The target is a HEPN domain-containing protein from Cyanobacteriota.

Target sequence: MDYLADTWTPLIVQYKTAGDLLLSSNNSEAVAMPAIFLYRQCVELLLKRHILVSLEILQFPFEEFAKGYQKKHSLDYLFCSCQQLIDRLDRCDRAPENVADAIAYFQNLDPDSVSLRYPLRSDGSLFQVTLTEEMLNSVRSHLEQIATFFYEQYLVLITGHCE

Starting binder sequence: QDQFERIRRLIQRLKDALRRRVANDDDDDDDDDDDSEDDKELYKVLKEFQKELGLPDDDERVRRILRKMLKRA

Here is the predicted structure of the unmutated complex.
């Protein structure tokens, strides 16, 4: 009937909406770093929701999600995990190249959810991002590609097992 | 909180509409013959999800999703 993963959708929407509002504002440059962080967090939640629902369909207990994924921040790890679980489900598509590239974009920008929150990366190097209009448009486009794909595939997953 | 409730209702509407469509379908699959009322509800819910997520208004994408749901249901 109800997947626990369904409870994640409102927060995903909230992070996307907040990022969209900040980047569409008259002061988008002044709030660009927080907005990009909100988008990065939206991507992490999209991936985790997909993993959680996949595990629920495969009848794994929540402890498998909590142990292996809930506290992970690497988008590459989470995305790879999504693809492995999708291979087992036979109802959901693998991500196309443009979505994989978009996830890699965010992974390279903030690999551990530290670079967009603090002035230093995890290795102590100075975090530097050139905030241009082109960069902000790229961030919006990559997030939209990821969100559109996972919106579609999540709905396919949760309706494909209605028995 | 209001958004949380709206999304919960949309998910339930989607599941209910698909269950009705599948229960009324006495033949398998791959055929695009629609029972119009449940398919209209499914389409409507998918459009509402598009809006809730702030995604582009894309009717062709919604139709593609709907076809995938009915084919895999």
């Amino acid at each position: 009937m109800d997947y626990l993963a369904d409870t994640w959708t409102p927060l995903i929407v909230q992070y996307k909406t907040a990022g969209d509002l900040l980047l569409s504002s008259n002061n988008s440059e002044a709030v660009a770093m927080p907005a990009i962080f909100l988008y990065r967090q939206c991507v992490e939640l999209l991936l985790k929701r997909h993993i959680l629902v996949s595990l629920e369909i495969l009848q794994f207990p929540f402890e498998e999600f909590a142990k292996g994924y809930q506290k992970k921040h690497s988008l590459d790890y989470l995305f790879c995990s999504c693809q492995q679980l999708i291979d087992r489900l036979d109802r959901c598509d693998r991500a196309p190249e443009n979505v994989a590239d978009a996830i890699a974009y965010f992974q390279n920008l903030d690999p551990d959810s530290v670079s967009l929150r603090y002035p230093l990366r995890s290795d102590g190097s100075l975090f530097q991002v050139t905030l241009t209009e082109e960069m902000l448009n790229s961030v919006r486009s990559h997030l939209e590609q990821i969100a559109t794909f996972f919106y579609e595939q999540y709905l396919v997953l949760i309706t494909g097992h209605c028995e | 909180q209001d958004q949380f409730e709206r999304i919960r209702r949309l998910i339930q509407r989607l599941k209910d509409a698909l269950r009705r469509r599948v229960a009324n379908d006495d033949d398998d699959d791959d055929d695009d013959d629609d029972d119009s009322e449940d398919d209209k509800e499914l389409y409507k819910v998918l459009k509402e999800f598009q809006k809730e997520l702030g995604l582009p208004d894309d009717d062709e994408r919604v139709r593609r999703i709907l076809r995938k749901m009915l084919k895999r249901a």

All structures and effects described here are computed, with outcomes judged at the predicted interface rather than measured.

Trial 1 makes G54L, R61Y, I65F and M69H in the starting binder, which serves as the parent until a variant outranks it. The backbone of G54 hydrogen-bonds to target K16, R61 touches target T148 and forms a salt bridge with E152, and I65 and M69 rest against target E152 and L155, respectively. The variant ranks worse. It cannot be placed reliably on the target, so no single substitution can be blamed.

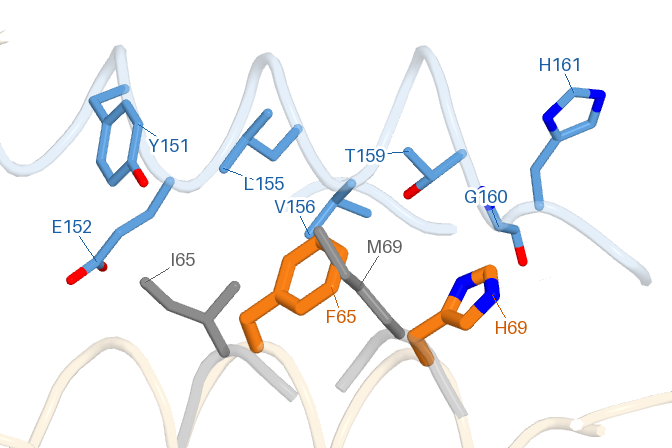
M69H and I65F near target E152, L155 and V156, with old side chains in gray, new ones in orange and target residues in blue. Each close-up shows one of several predicted models, with close polar atoms joined by dashes; only those that persist from model to model count as bonds in the text.

Trial 2 combines Q3N, L14A, R19F and F49R. Q3 touches target V13, L14 meets target L155 and T159, R19 grazes target M1 and C162, and F49 lies against target Y151 and L155. Predicted affinity is lower, and the binding pose is uncertain. Shrinking one hydrophobic side chain and replacing another with a charged one may undermine the nonpolar face.

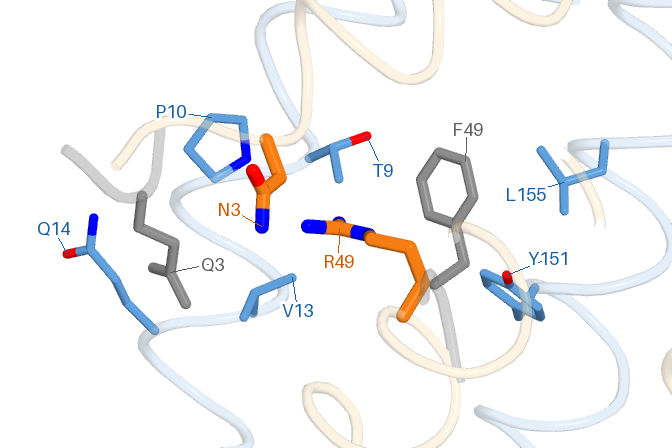
F49R and Q3N with target P10, V13, Y151 and L155.

Trial 3 tests R72S, in the binder's tail beside target R91. Predicted affinity is essentially unchanged, and the parent stays. Serine still touches R91, suggesting that the long, charged side chain adds little.

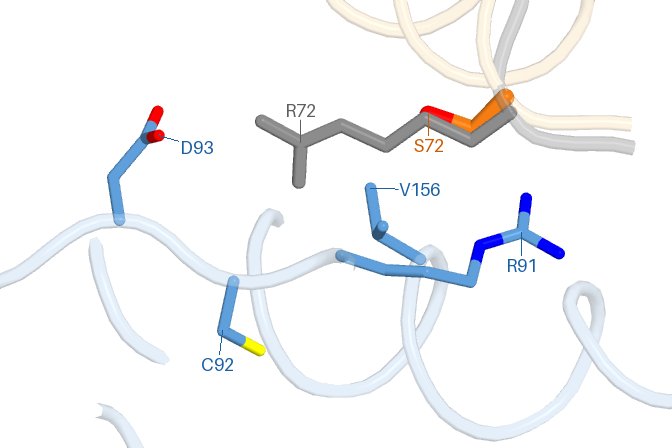
R72S with target R91, C92, D93 and V156.

Trial 4 makes R61Y alone, replacing the helix 3 arginine that contacts target T148 and E152. It ranks about level with the parent and is not kept. Tyrosine touches T148 and hydrogen-bonds to its backbone, while binder R64 and K68 form salt bridges with E152. These neighbors probably compensate for the missing arginine.

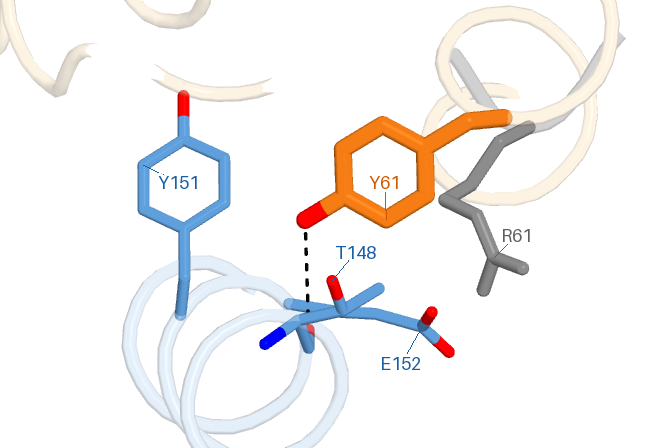
R61Y with target T148, Y151 and E152.

Trial 5 pairs L53K with R61D. L53, in helix 2, contacts target V13 and Y151 and hydrogen-bonds through its backbone to K16, while R61 pairs with target E152. The combination is expected to reduce affinity, and no dependable pose emerges. Lysine would bring charge to a nonpolar patch and aspartate could repel E152, so either might be responsible.

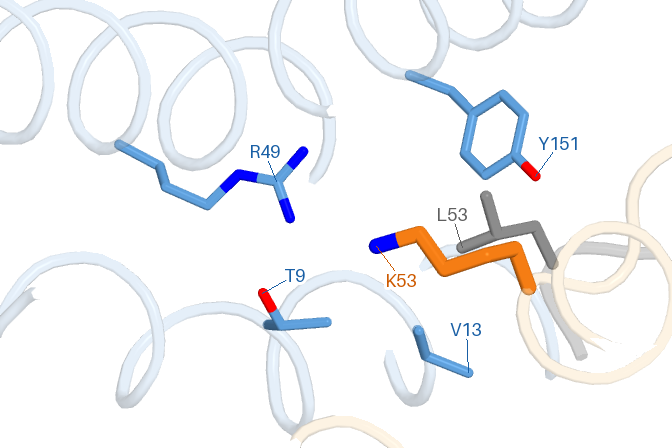
L53K with target T9, V13, R49 and Y151.

Trial 6 introduces I7V, L53Y, L55R and M69Q. I7 sits against target T9, P10 and V13, L53 against V13 and Y151, L55 against T148 and Y151, and M69 against L155. This variant ranks worse, with its position on the target unresolved. Making several hydrophobic contact residues smaller or more polar is a plausible cause.

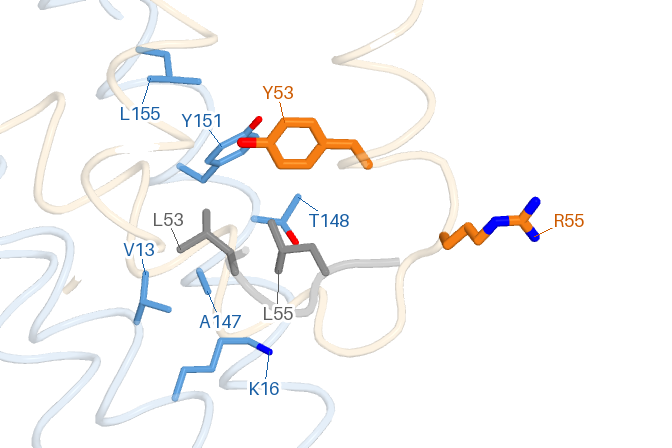
L55R and L53Y, overlaid on the parent's pose, with target V13, K16, T148 and Y151.

Trial 7 makes F49V, where the helix 2 phenylalanine spans target Y151 and L155. Predicted affinity holds about steady, so the parent is retained. Valine keeps Y151 but loses L155, and contacts shift elsewhere, with binder I11 reaching target I158. An aromatic ring appears dispensable at position 49 in this parent.

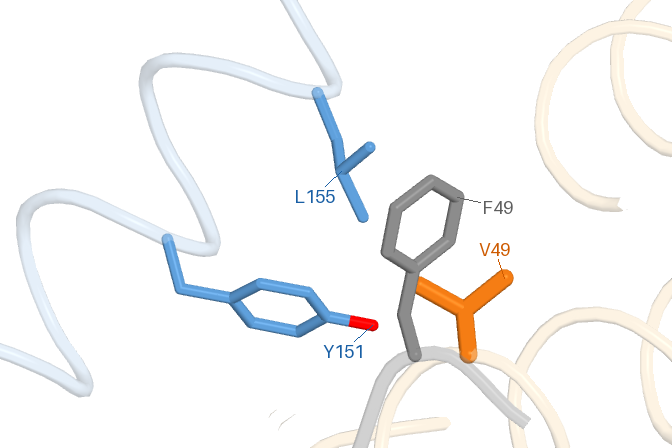
F49V with target Y151 and L155.

Trial 8 combines L53V and A73Q. L53 contacts target V13, Y151 and K16, whereas the terminal A73 only brushes target R91. The pair is expected to enhance affinity and is carried into a new parent. Valine keeps V13 and Y151 without the backbone bond to K16, and glutamine hydrogen-bonds to the backbone of target T159. The gain could reflect a more compact fit at 53, the new bond at 73, or both.

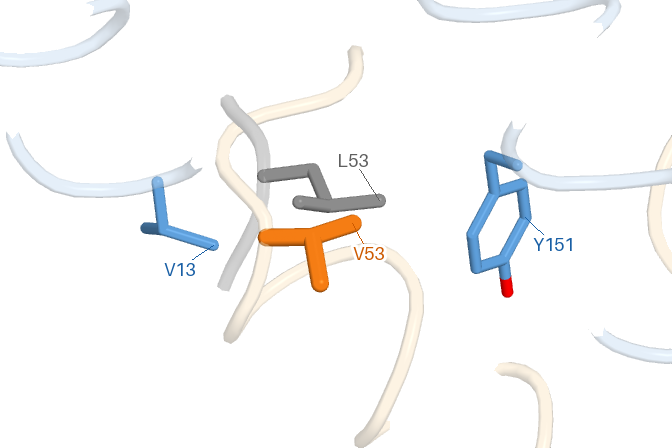
L53V with target V13 and Y151.

Trial 9 tests F4M in helix 1, where phenylalanine touches target T7 and P10. The ranking hardly moves, and the substitution is dropped. Methionine reaches the same residues, so a flexible nonpolar chain seems to serve as well as the ring.

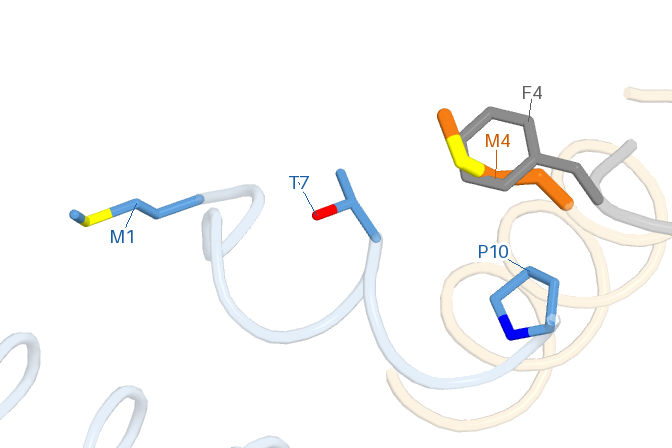
F4M with target M1, T7 and P10.

Trial 10 makes Q50F in helix 2, at a glutamine whose backbone hydrogen-bonds to target Y151. Predicted affinity is much higher, and this variant becomes the parent. The ring itself only skims target L155, so its direct contacts do not explain the size of the gain. Elsewhere, binder L55 picks up target K16 and A147, while binder R61 loses its salt bridge with E152. Phenylalanine may help organize the hydrophobic face and reseat the nearby loop.

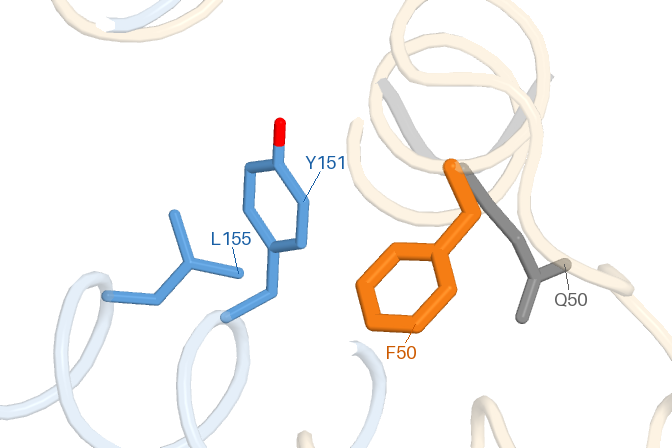
Q50F with target Y151 and L155.

Trial 11 enlarges the adjacent residue with F49W, again at the contact with target Y151 and L155. It ranks far worse. Tryptophan retains L155 but loses Y151, and the binder's loop residues L55 and P56 lose target K16 and E144, respectively. Since valine was tolerated in an earlier parent, the likely problem is excess bulk disturbing the fit around Y151.

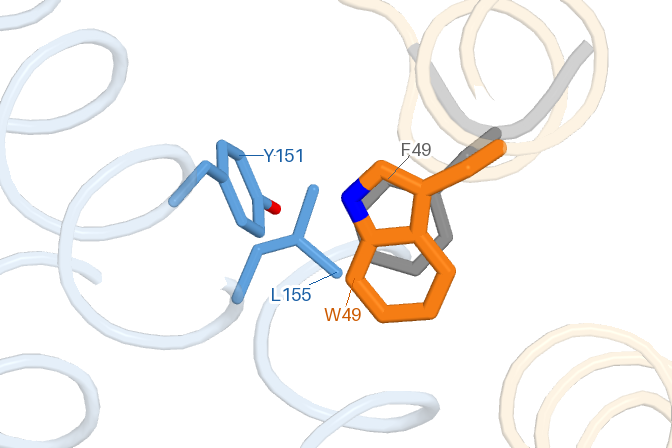
F49W with target Y151 and L155.

Trial 12 makes R8S, I11H, R64Y and Q73E. R8 lightly touches target D2, I11 contacts target I158, R64 forms a salt bridge with target E152, and Q73 grazes target T159 and G160. Predicted affinity is much lower, and the pose cannot be trusted. Removing arginines and adding glutamate may suit this acidic surface poorly, though losing the hydrophobic I11 could matter as much.

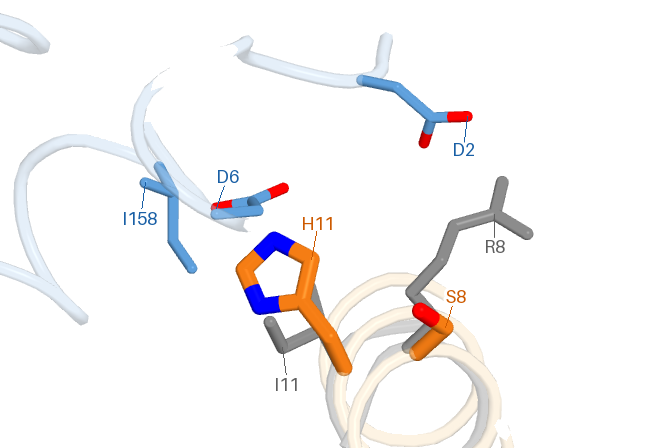
I11H and R8S, overlaid on the parent's pose, with target D2, D6 and I158.

Trial 13 pairs F50L with L55Y. F50 makes light contact with target L155, and L55 lies against target K16, A147 and Y151. Together they are expected to reduce affinity sharply. L50 still skims L155, but Y55 trades K16 and A147 for T148, and binder F49 loses target Y151. The cost may come from removing the ring at 50, crowding the loop at 55, or both.

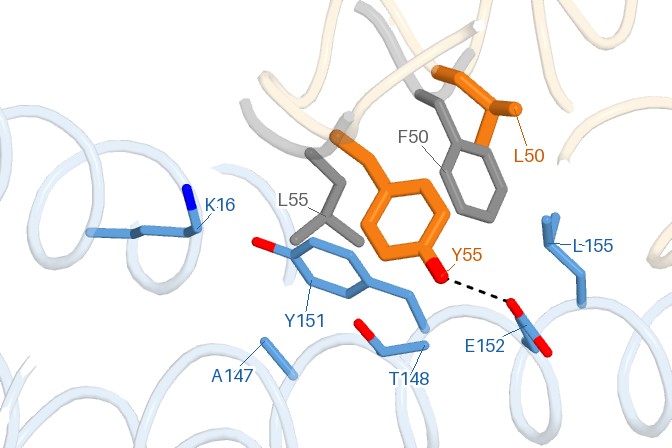
L55Y and F50L with target K16, A147, T148, Y151 and L155.

Trial 14 brings together F4A, R8L, R61L and K68R. F4 touches target D6, T7 and P10, and R8 brushes target D2. R61 now pairs with target E144 and hydrogen-bonds to T148, while K68 pairs with target E152. The variant ranks better, and all four substitutions pass into the new parent. A4 keeps P10, L8 meets D6, and L61 rests against T148 and E152. R68 forms salt bridges with target D93 and E152, hydrogen-bonds to Q153 and the backbone of R91, and touches V156. Arginine's broad guanidinium group suits such a polar cluster, but its contribution is not isolated.

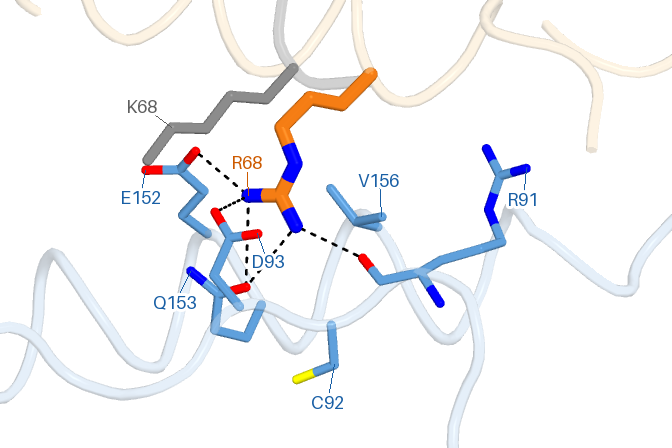
K68R with target R91, D93, E152, Q153 and V156.

Trial 15 tests M69I in helix 3, where methionine now touches target T159. Predicted affinity is about the same, leaving the parent in place. Isoleucine keeps T159 and adds V156, but the backbones of binder R68 and K71 lose their hydrogen bonds to target R91. These changes may offset each other.

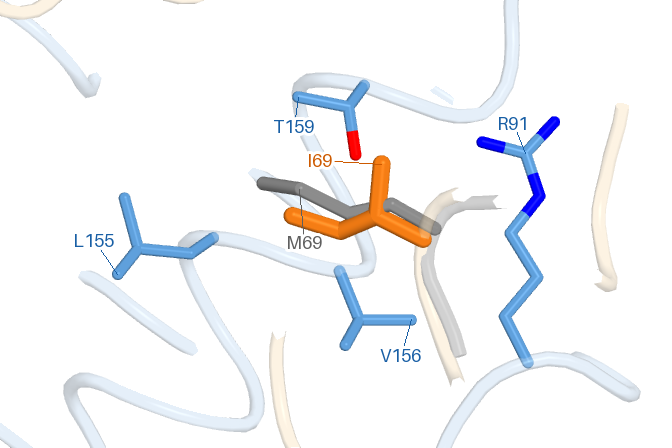
M69I with target R91, L155, V156 and T159.

Trial 16 makes E52W, at a helix 2 residue that only grazes target V13. Predicted affinity is lower. Tryptophan engages V13 no more closely, while binder F50 loses target Y151 and binder L55 loses target K16 and E144. The large ring may unsettle neighboring contacts without supplying a useful one of its own.

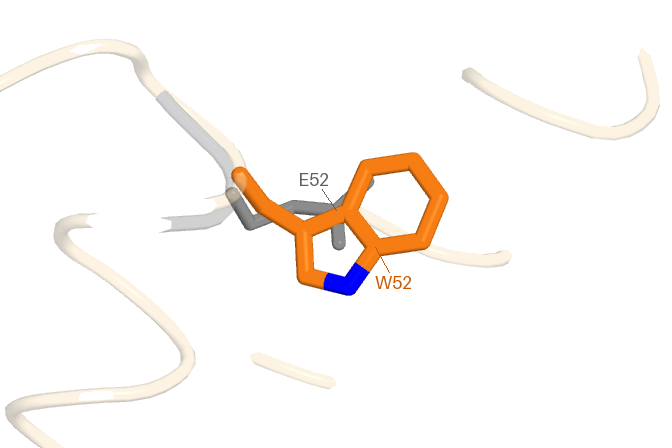
E52W, with no target residue near enough to be shown.

Trial 17 combines K15L, P56F, L61A and R68I. K15 forms a salt bridge with target D6, hydrogen-bonds to the backbone of M1, and touches I158 and C162. P56 brushes target E144, L61 meets target T148 and E152, and R68 holds the polar network around target D93 and E152. The variant ranks far worse. L15 touches only T159, I68 just reaches V156, and neither F56 nor A61 stays in contact with the target. Losing the charged interactions at 15 and 68 is a likely cause, though the substitutions cannot be separated.

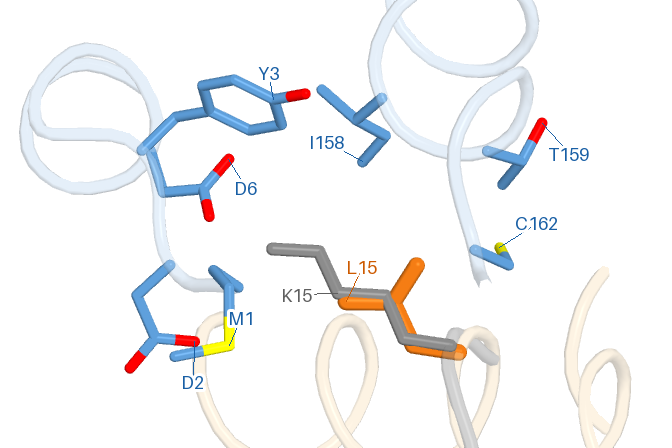
K15L with target M1, D6, I158, T159 and C162.

Trial 18 makes L55F, replacing the loop leucine that contacts target K16, E144, A147 and Y151. It is expected to reduce affinity and is not kept. Phenylalanine retains A147 and Y151 but exchanges K16 and E144 for T148, and binder F50 loses target Y151. The shift resembles that of tyrosine in trial 13, suggesting that a ring fits here less well than leucine.

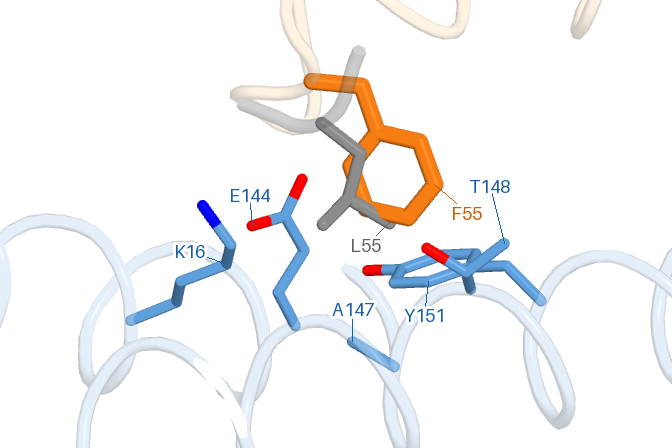
L55F with target K16, E144, A147, T148 and Y151.

The best design overall comes from trial 14 and carries F4A, R8L, Q50F, L53V, R61L, K68R and A73Q. It ranks far better than the start, and its interface is predicted with confidence.

Final binder sequence: QDQAERILRLIQRLKDALRRRVANDDDDDDDDDDDSEDDKELYKVLKEFFKEVGLPDDDELVRRILRRMLKRQ

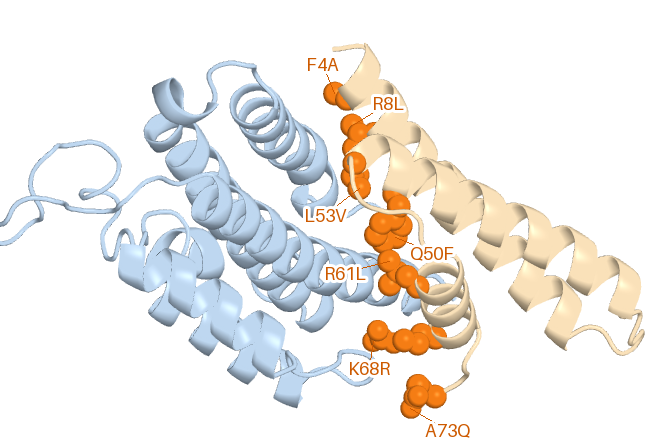
The final complex, with the target in pale blue, the binder in pale orange and side chains that differ from the start as orange spheres.

The predictions favor a hydrophobic binder face centered on target Y151 and L155. In the final design, binder F49 and F50 contact both, V53 spans target V13 and Y151, and L55 covers the adjoining surface at K16 and A147. Phenylalanine at 50 is the best-supported choice, being the only substitution to raise predicted affinity on its own. Position 49 appears to want a nonpolar side chain no larger than phenylalanine, 53 suits a compact aliphatic one, and 55 does best with leucine. Binder I7, L14, L18 and I65 extend this face toward target P10, T159 and L155.

Around that center, the predictions favor basic side chains facing the target's acids: binder K15 at D6, R64 at E152, and R68 at D93 and E152, although their support comes from contacts and combined substitutions. Positions 4, 61, 69 and 72 each tolerate an alternative and offer room to vary. The changes to avoid are tryptophan at 49 or 52 and aromatic rings at 55. On the less direct evidence of combined trials, the predictions also disfavor adding charge to the hydrophobic face or stripping away the basic residues around it.